# Designing a minibinder against elongation factor Ts

A helical serine anchored the site on elongation factor Ts, its side chain hydrogen bonding directly to the backbone of a 78-residue minibinder. All structures and outcomes here were computed rather than measured, and real binding may differ.

Target: MATIDQIKELREATGISISECKKALEEAEGNSEKARELLKKWGKEVAEKKQAREVGEGVVASYLHSTGKLGALVDVRCETDFVARSPEFKVLCHELALQVASMNPQNTEEFLSQPYVKDPSYQVRDLVNTYIARLGENIVVKQFSRLEI

Starting design: SRRAELQREARAAIRKFKRYRARVEALRARGELTEEEEIELAEATDQVFVYLGNLRVVADRAGLDGRRLYRRYMRMMR

Backbone model:
Amino acid sequence: MATIDQIKELREATGISISECKKALEEAEGNSEKARELLKKWGKEVAEKKQAREVGEGVVASYLHSTGKLGALVDVRCETDFVARSPEFKVLCHELALQVASMNPQNTEEFLSQPYVKDPSYQVRDLVNTYIARLGENIVVKQFSRLEI
Amino acid sequence: SRRAELQREARAAIRKFKRYRARVEALRARGELTEEEEIELAEATDQVFVYLGNLRVVADRAGLDGRRLYRRYMRMMR
Repeated sequence: MATIDQIKELREATGISISECKKALEEAEGNSEKARELLKKWGKEVAEKKQAREVGEGVVASYLHSTGKLGALVDVRCETDFVARSPEFKVLCHELALQVASMNPQNTEEFLSQPYVKDPSYQVRDLVNTYIARLGENIVVKQFSRLEI
Repeated sequence: SRRAELQREARAAIRKFKRYRARVEALRARGELTEEEEIELAEATDQVFVYLGNLRVVADRAGLDGRRLYRRYMRMMR
């Protein structure tokens, strides 16, 4: 049985909608670990089908630490302006910029392979894949920069 | 030395993690939050994770187990 606390925790960790988190927990019979694995599996399956799609839209998202001494920019692309302006895409982009600031990746391949700082059972690529599945469009991290003084 | 520098960086990350964790706890202990307090909660939560990630990276550079340290300090959030 999925609890409200379990659903909330899974949503906070993955960025996925409450309804999808509830669905995964129900299929996993209340097992949070199994639910996380189901969400990764579903996202990977959808992302594989979309990976060849061209991405012509997107945003540059930023994270600037309140000290003013650490910041990151991330270039995240998707297929349409509708998705680029959506709240869900903006949440993903914020999390990606925060991840760059937090874990200091040196290149895109390393970045996508990093453990996601808010839920290390996921790699960053798994997080992106779940949003590809949720939003129905290909999403690509093109580039990023990090500055620290 | 390099090891001493990395240890200072790790201790600084831990101190900042604890500070922002305390702020998150204080905000969550309030009932309904104002819009300004919700923004502050979101920002403080992000800072907790930035410092956990910084700690993990610094620990790995120092030859320690960054994943184990991450798990130890993450448990303090419960």

That serine was target Ser102. The binder's second helix ran across it, also reaching target His65, Leu98, Met103 and Lys118, while the third helix met a target loop at Val117 and Pro120. Each round made replacements in the working design, the best binder so far.

1. N54P/Y70R replaced binder Asn54, hydrogen bonded to target Ser102, and binder Tyr70, which touched target Val117 and Pro120. The variant was predicted to bind far less tightly than the starting design. No reliable pose emerged. Proline may have disrupted the helix and its backbone bonding, but neither replacement was tested alone.

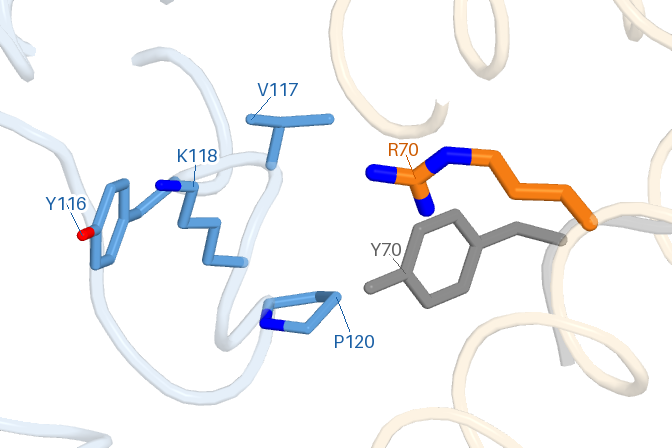
Y70R near target Val117 and Pro120, with the old side chain gray, the new one orange and target residues blue. These views use one predicted model apiece and draw its polar contacts as dashes; some don't hold up in repeat predictions, and the text doesn't count them.

2. V50I enlarged a binder valine resting on target Tyr63 and Leu98. Predicted recognition was far poorer. Isoleucine additionally reached target Ala101 and Ser102, while binder Gln47 switched hydrogen-bond partners, so the extra bulk may have displaced the helix.

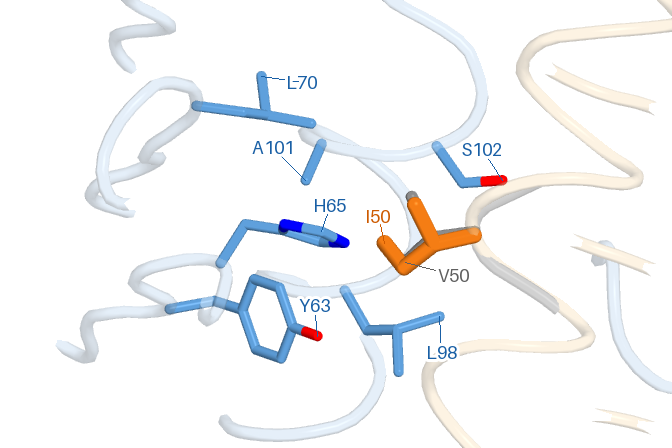
V50I among target Tyr63, Leu98, Ala101 and Ser102.

3. D46S/R61N replaced binder Asp46, which hydrogen bonded to target His94 and formed a salt bridge with target Lys118, and binder Arg61, which had no lasting partner. The modelled grip was far weaker. Ser46 only grazed the target, suggesting that the lost polar pairings mattered.

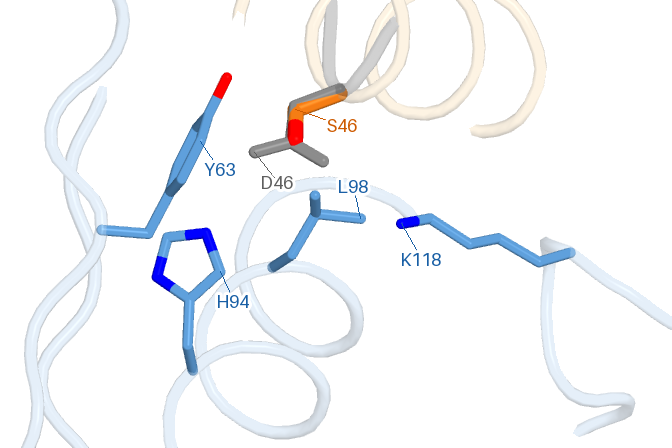
D46S beside target His94, Leu98 and Lys118.

4. D46L/Y51Q replaced the same aspartate and binder Tyr51, which leaned on and hydrogen bonded to target His65. The working design was expected to remain much the better binder. The variant could not be placed confidently; leucine's inability to pair with target Lys118 was one possible cause.

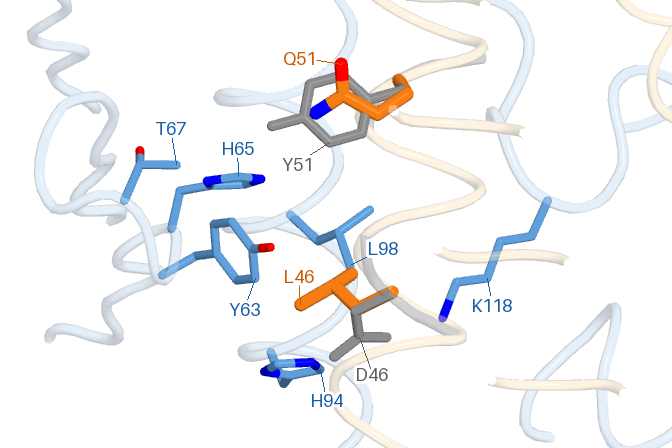
D46L/Y51Q laid onto the earlier design's pose, near target His65, His94 and Lys118.

5. Q47L/F49I/Y70M altered the binder's contacts with target His65 and Ser66, Val117 and Lys118, and Val117 and Pro120, respectively. The variant was predicted to bind far less tightly. Its position was uncertain, perhaps because leucine and methionine could not reproduce the side-chain hydrogen bonds.

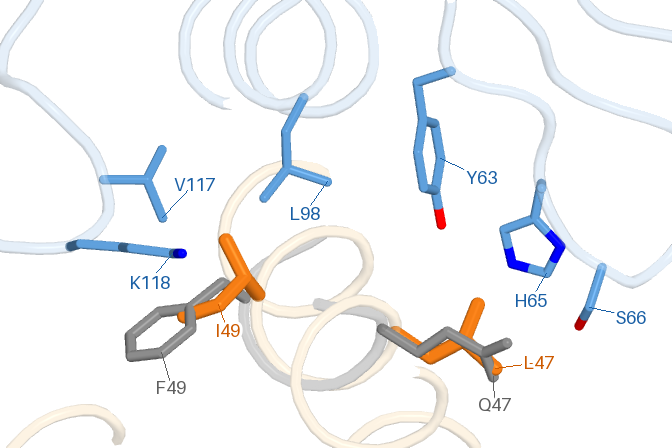
Q47L/F49I near target His65, Ser66, Val117 and Lys118.

6. F49Y/N54K replaced binder Phe49, lying against target Val117 and Lys118, and binder Asn54, bonded to target Ser102. Predicted recognition improved, and both replacements were carried forward. Tyr49 preserved the ring's contacts, while Lys54 kept the backbone bond and formed a salt bridge with target Glu148, possibly outweighing repulsion from nearby target Arg146.

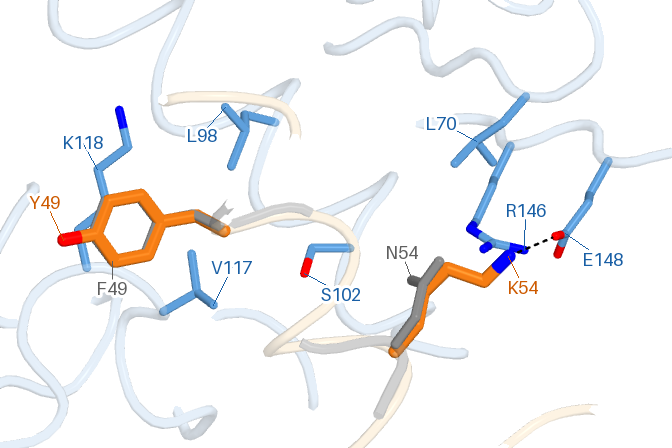
F49Y/N54K with target Ser102, Val117, Lys118, Arg146 and Glu148.

7. Y70H changed a binder ring that touched target Val117 and Pro120 and hydrogen bonded to the Val117 backbone. It yielded a firmer modelled grip and was kept. Histidine made the same contacts, so these did not explain the gain, although packing shifted elsewhere.

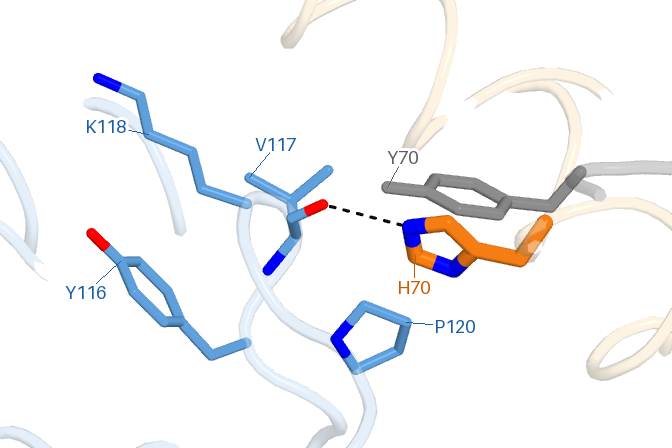
Y70H beside target Val117 and Pro120.

8. Q47E replaced a binder glutamine that touched target His65 and hydrogen bonded to target Ser66. The variant was predicted to outperform the working design and succeeded it. Glutamate kept those contacts and added a bond to the Ser66 backbone, plausibly because a carboxylate is a strong acceptor for a loop's exposed donors.

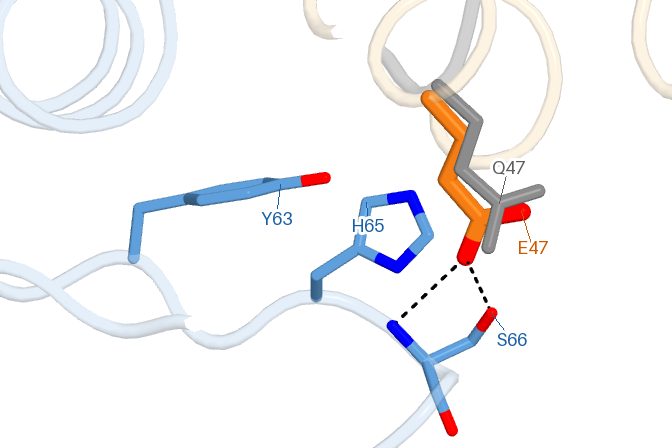
Q47E beside target His65 and Ser66.

9. Q7L/R56F replaced binder Gln7, which had no steady contact, and binder Arg56, lying against target Met103 and Pro115. The variant was expected to bind less tightly. Phenylalanine retained that packing, but the backbones of binder Tyr49 and Val50 lost their bonds to target Ser102, suggesting a shifted helix.

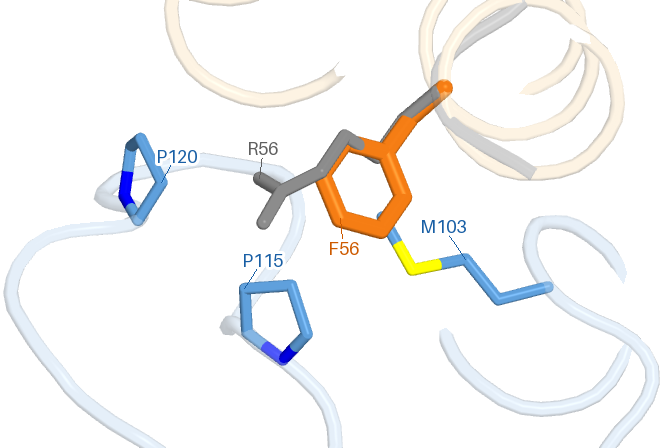
R56F near target Met103 and Pro115.

10. Y51V/K54N/H70R changed binder Tyr51, resting on target His65; binder Lys54, paired with target Glu148; and binder His70, against target Val117 and Pro120. Predicted recognition improved, and all three were adopted. Val51 only brushed His65, Asn54 bonded to the backbones of target Ala101 and Ser102, and Arg70 kept the Val117 bond. Binder Arg2 now paired with Glu148, and binder Val50 gained packing against target Leu98 and Ala101. The helix may have seated better, though no single replacement could be credited.

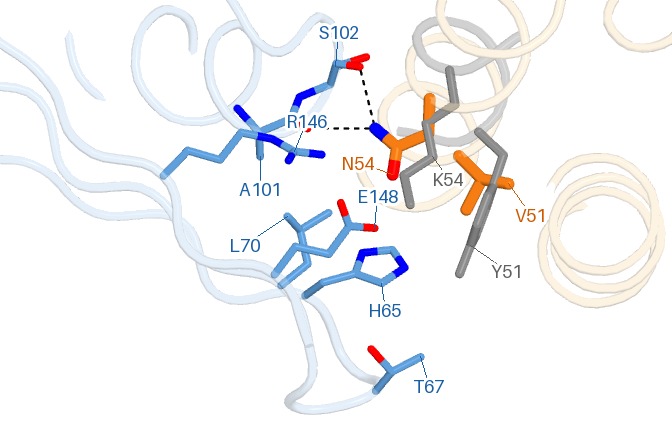
Y51V/K54N with target His65, Ala101, Ser102 and Glu148.

11. V57Q replaced a binder valine packed against target Met103. The modelled grip was far weaker. Glutamine added a bond to the Met103 backbone, but binder Arg2 lost its salt bridge and binder Val50 its bond to target Ser102. A compact, nonpolar side chain probably fitted better.

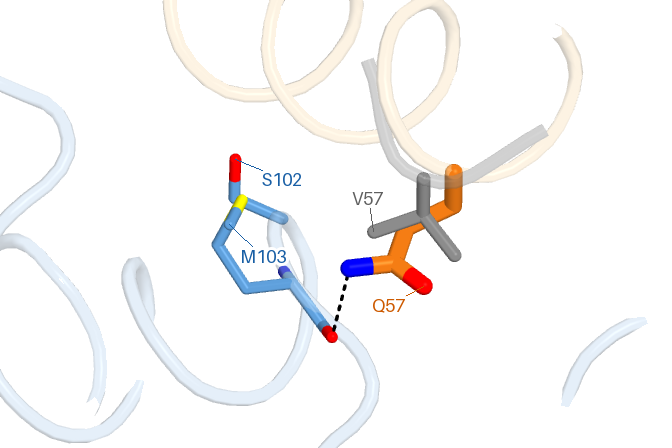
V57Q beside target Ser102 and Met103.

12. E9K/V50S/N54T replaced binder Glu9, hydrogen bonded to target His65, and binder Val50 and Asn54, both touching target Ala101 and Ser102. The working design was predicted to remain far superior. No dependable pose was found. Losing valine's nonpolar packing was a plausible cause, inseparable here from the other changes.

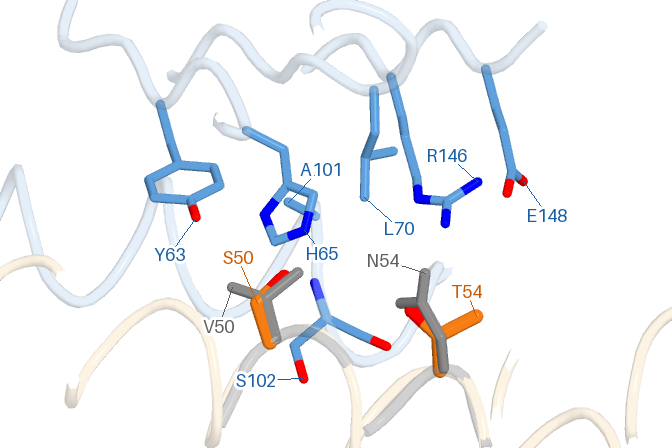
V50S/N54T laid onto the earlier design's pose, near target Tyr63, His65, Ala101 and Ser102.

13. Y49F removed the hydroxyl from the binder ring lying on target Val117 and Lys118. The variant was predicted to bind about as tightly as the working design, which kept its tyrosine. The contacts were unchanged, suggesting that the ring did the work.

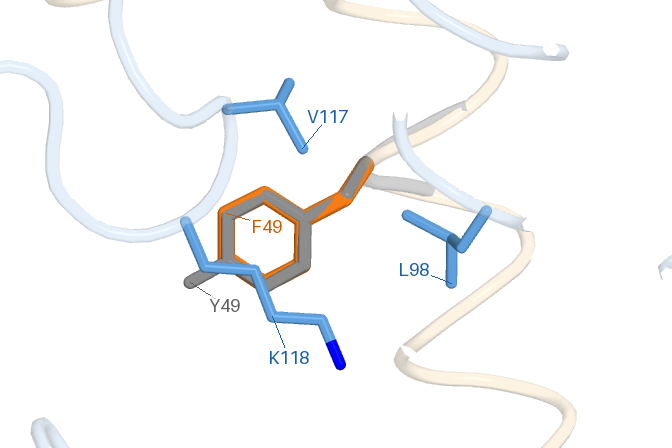
Y49F against target Val117 and Lys118.

14. V50Y/G53F enlarged binder Val50, nestled among target Tyr63, His65, Leu98, Ala101 and Ser102, and binder Gly53, which skimmed target Ser102, Met103 and Val117. Predicted recognition was far poorer. The complex had no convincing arrangement, probably because the rings lacked room where the helix approached so closely.

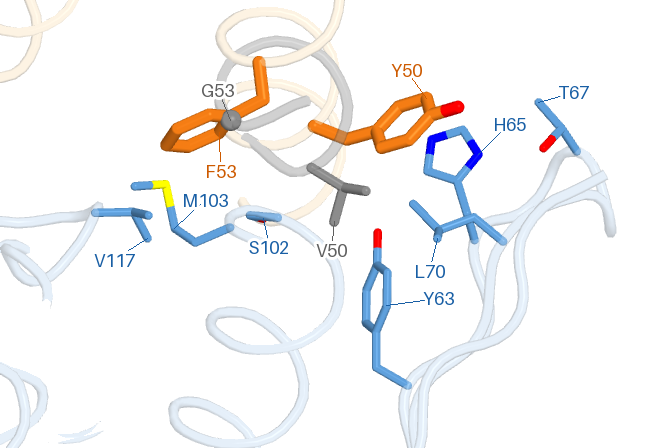
V50Y/G53F near target Tyr63, His65, Ser102 and Met103.

15. N54A removed the binder amide that bonded to the backbones of target Ala101 and Ser102. The variant was expected roughly to match the working design and was not adopted. Alanine still bonded to Ser102 through its own backbone, suggesting that the amide was dispensable.

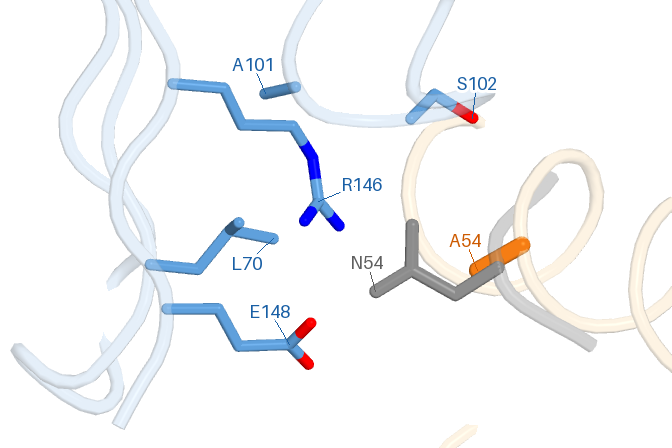
N54A beside target Ala101 and Ser102.

16. Y49D put an acid in place of the binder ring covering target Val117 and Lys118. The modelled grip was weaker. Aspartate still touched Lys118 but left Val117, and binder Val50 lost its bond to target Ser102. This patch apparently preferred a broad nonpolar surface to a complementary charge.

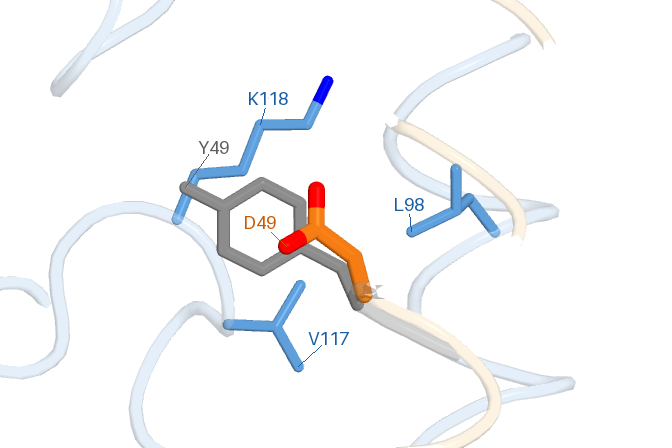
Y49D near target Val117 and Lys118.

17. R2P/R56L/R61H replaced binder Arg2, paired with target Glu148, and binder Arg56 and Arg61, which only grazed the target. The variant was predicted to bind far less tightly. None of the new residues held a contact, and binder Val50 again lost its bond to target Ser102. That loss and the missing salt bridge may both have contributed.

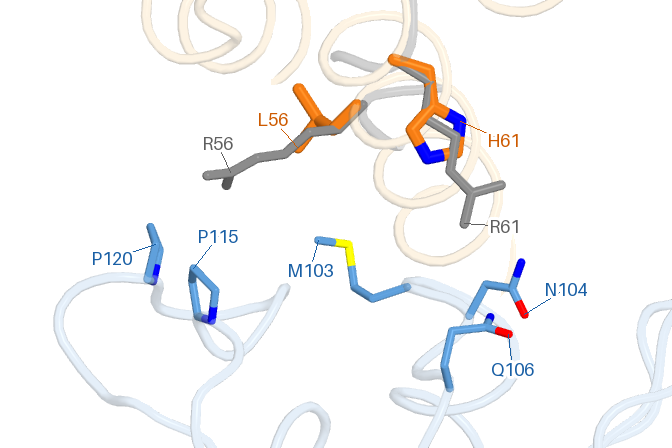
R56L/R61H near target Met103, Asn104, Gln106 and Pro115.

18. Y49F/V51Y/R70Y changed the binder residues lying on target Val117 and Lys118, brushing target His65, and bonding to the Val117 backbone, respectively. Predicted recognition was far poorer. Phe49 and Tyr70 preserved their predecessors' contacts and Tyr51 bonded to His65, but binder Arg2 lost its salt bridge and binder Val50 some packing. Since Y49F alone had been neutral, the tyrosines were the likelier cause.

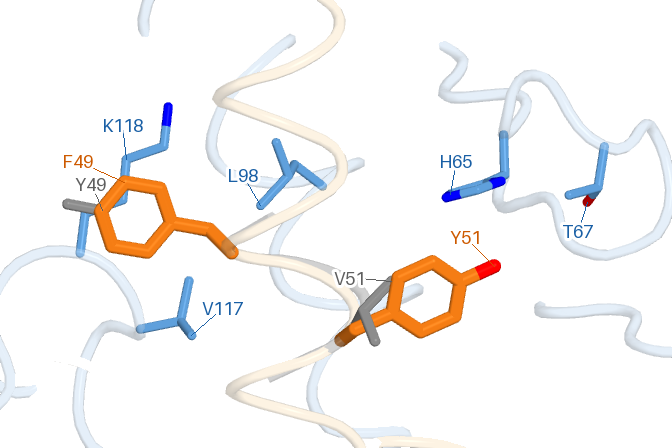
Y49F/V51Y with target His65, Val117 and Lys118.

The best design came from round 10. It differed from the start by Q47E/F49Y/Y51V/Y70R and was predicted to bind far better, with a confidently modelled interface.

Final design: SRRAELQREARAAIRKFKRYRARVEALRARGELTEEEEIELAEATDEVYVVLGNLRVVADRAGLDGRRLRRRYMRMMR

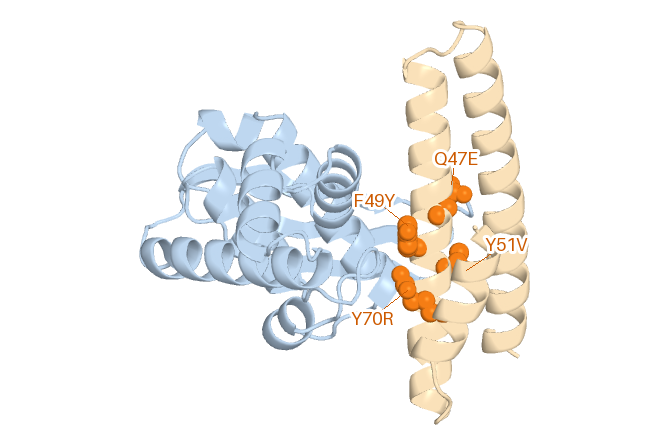
The final complex, with the target pale blue, the binder pale orange and side chains that differ from the start as orange spheres.

The predictions favored a helix seated closely enough for the backbones of binder residues 49, 50 and 54 to hydrogen bond with target Ser102. On the binder, they favored valine at 50 and 57 for compact nonpolar packing, tyrosine or phenylalanine at 49, and asparagine or alanine at 54. Around that core, binder Glu47 suited target Ser66, while binder Asp46 and Arg2 paired with target Lys118 and Glu148, though those two binder positions were only changed alongside others. At binder position 70, histidine or arginine supplied a donor to the target Val117 backbone, with arginine succeeding in the company of binder Val51 and Asn54.

The predictions argued against extra bulk at binder position 50, glutamine at 57 and aspartate at 49, and, from combined replacements only, against a ring at 53, proline at 54 or losing the acid at 46. An added local contact was no guarantee of better predicted binding, especially when it came at the cost of a backbone bond to target Ser102.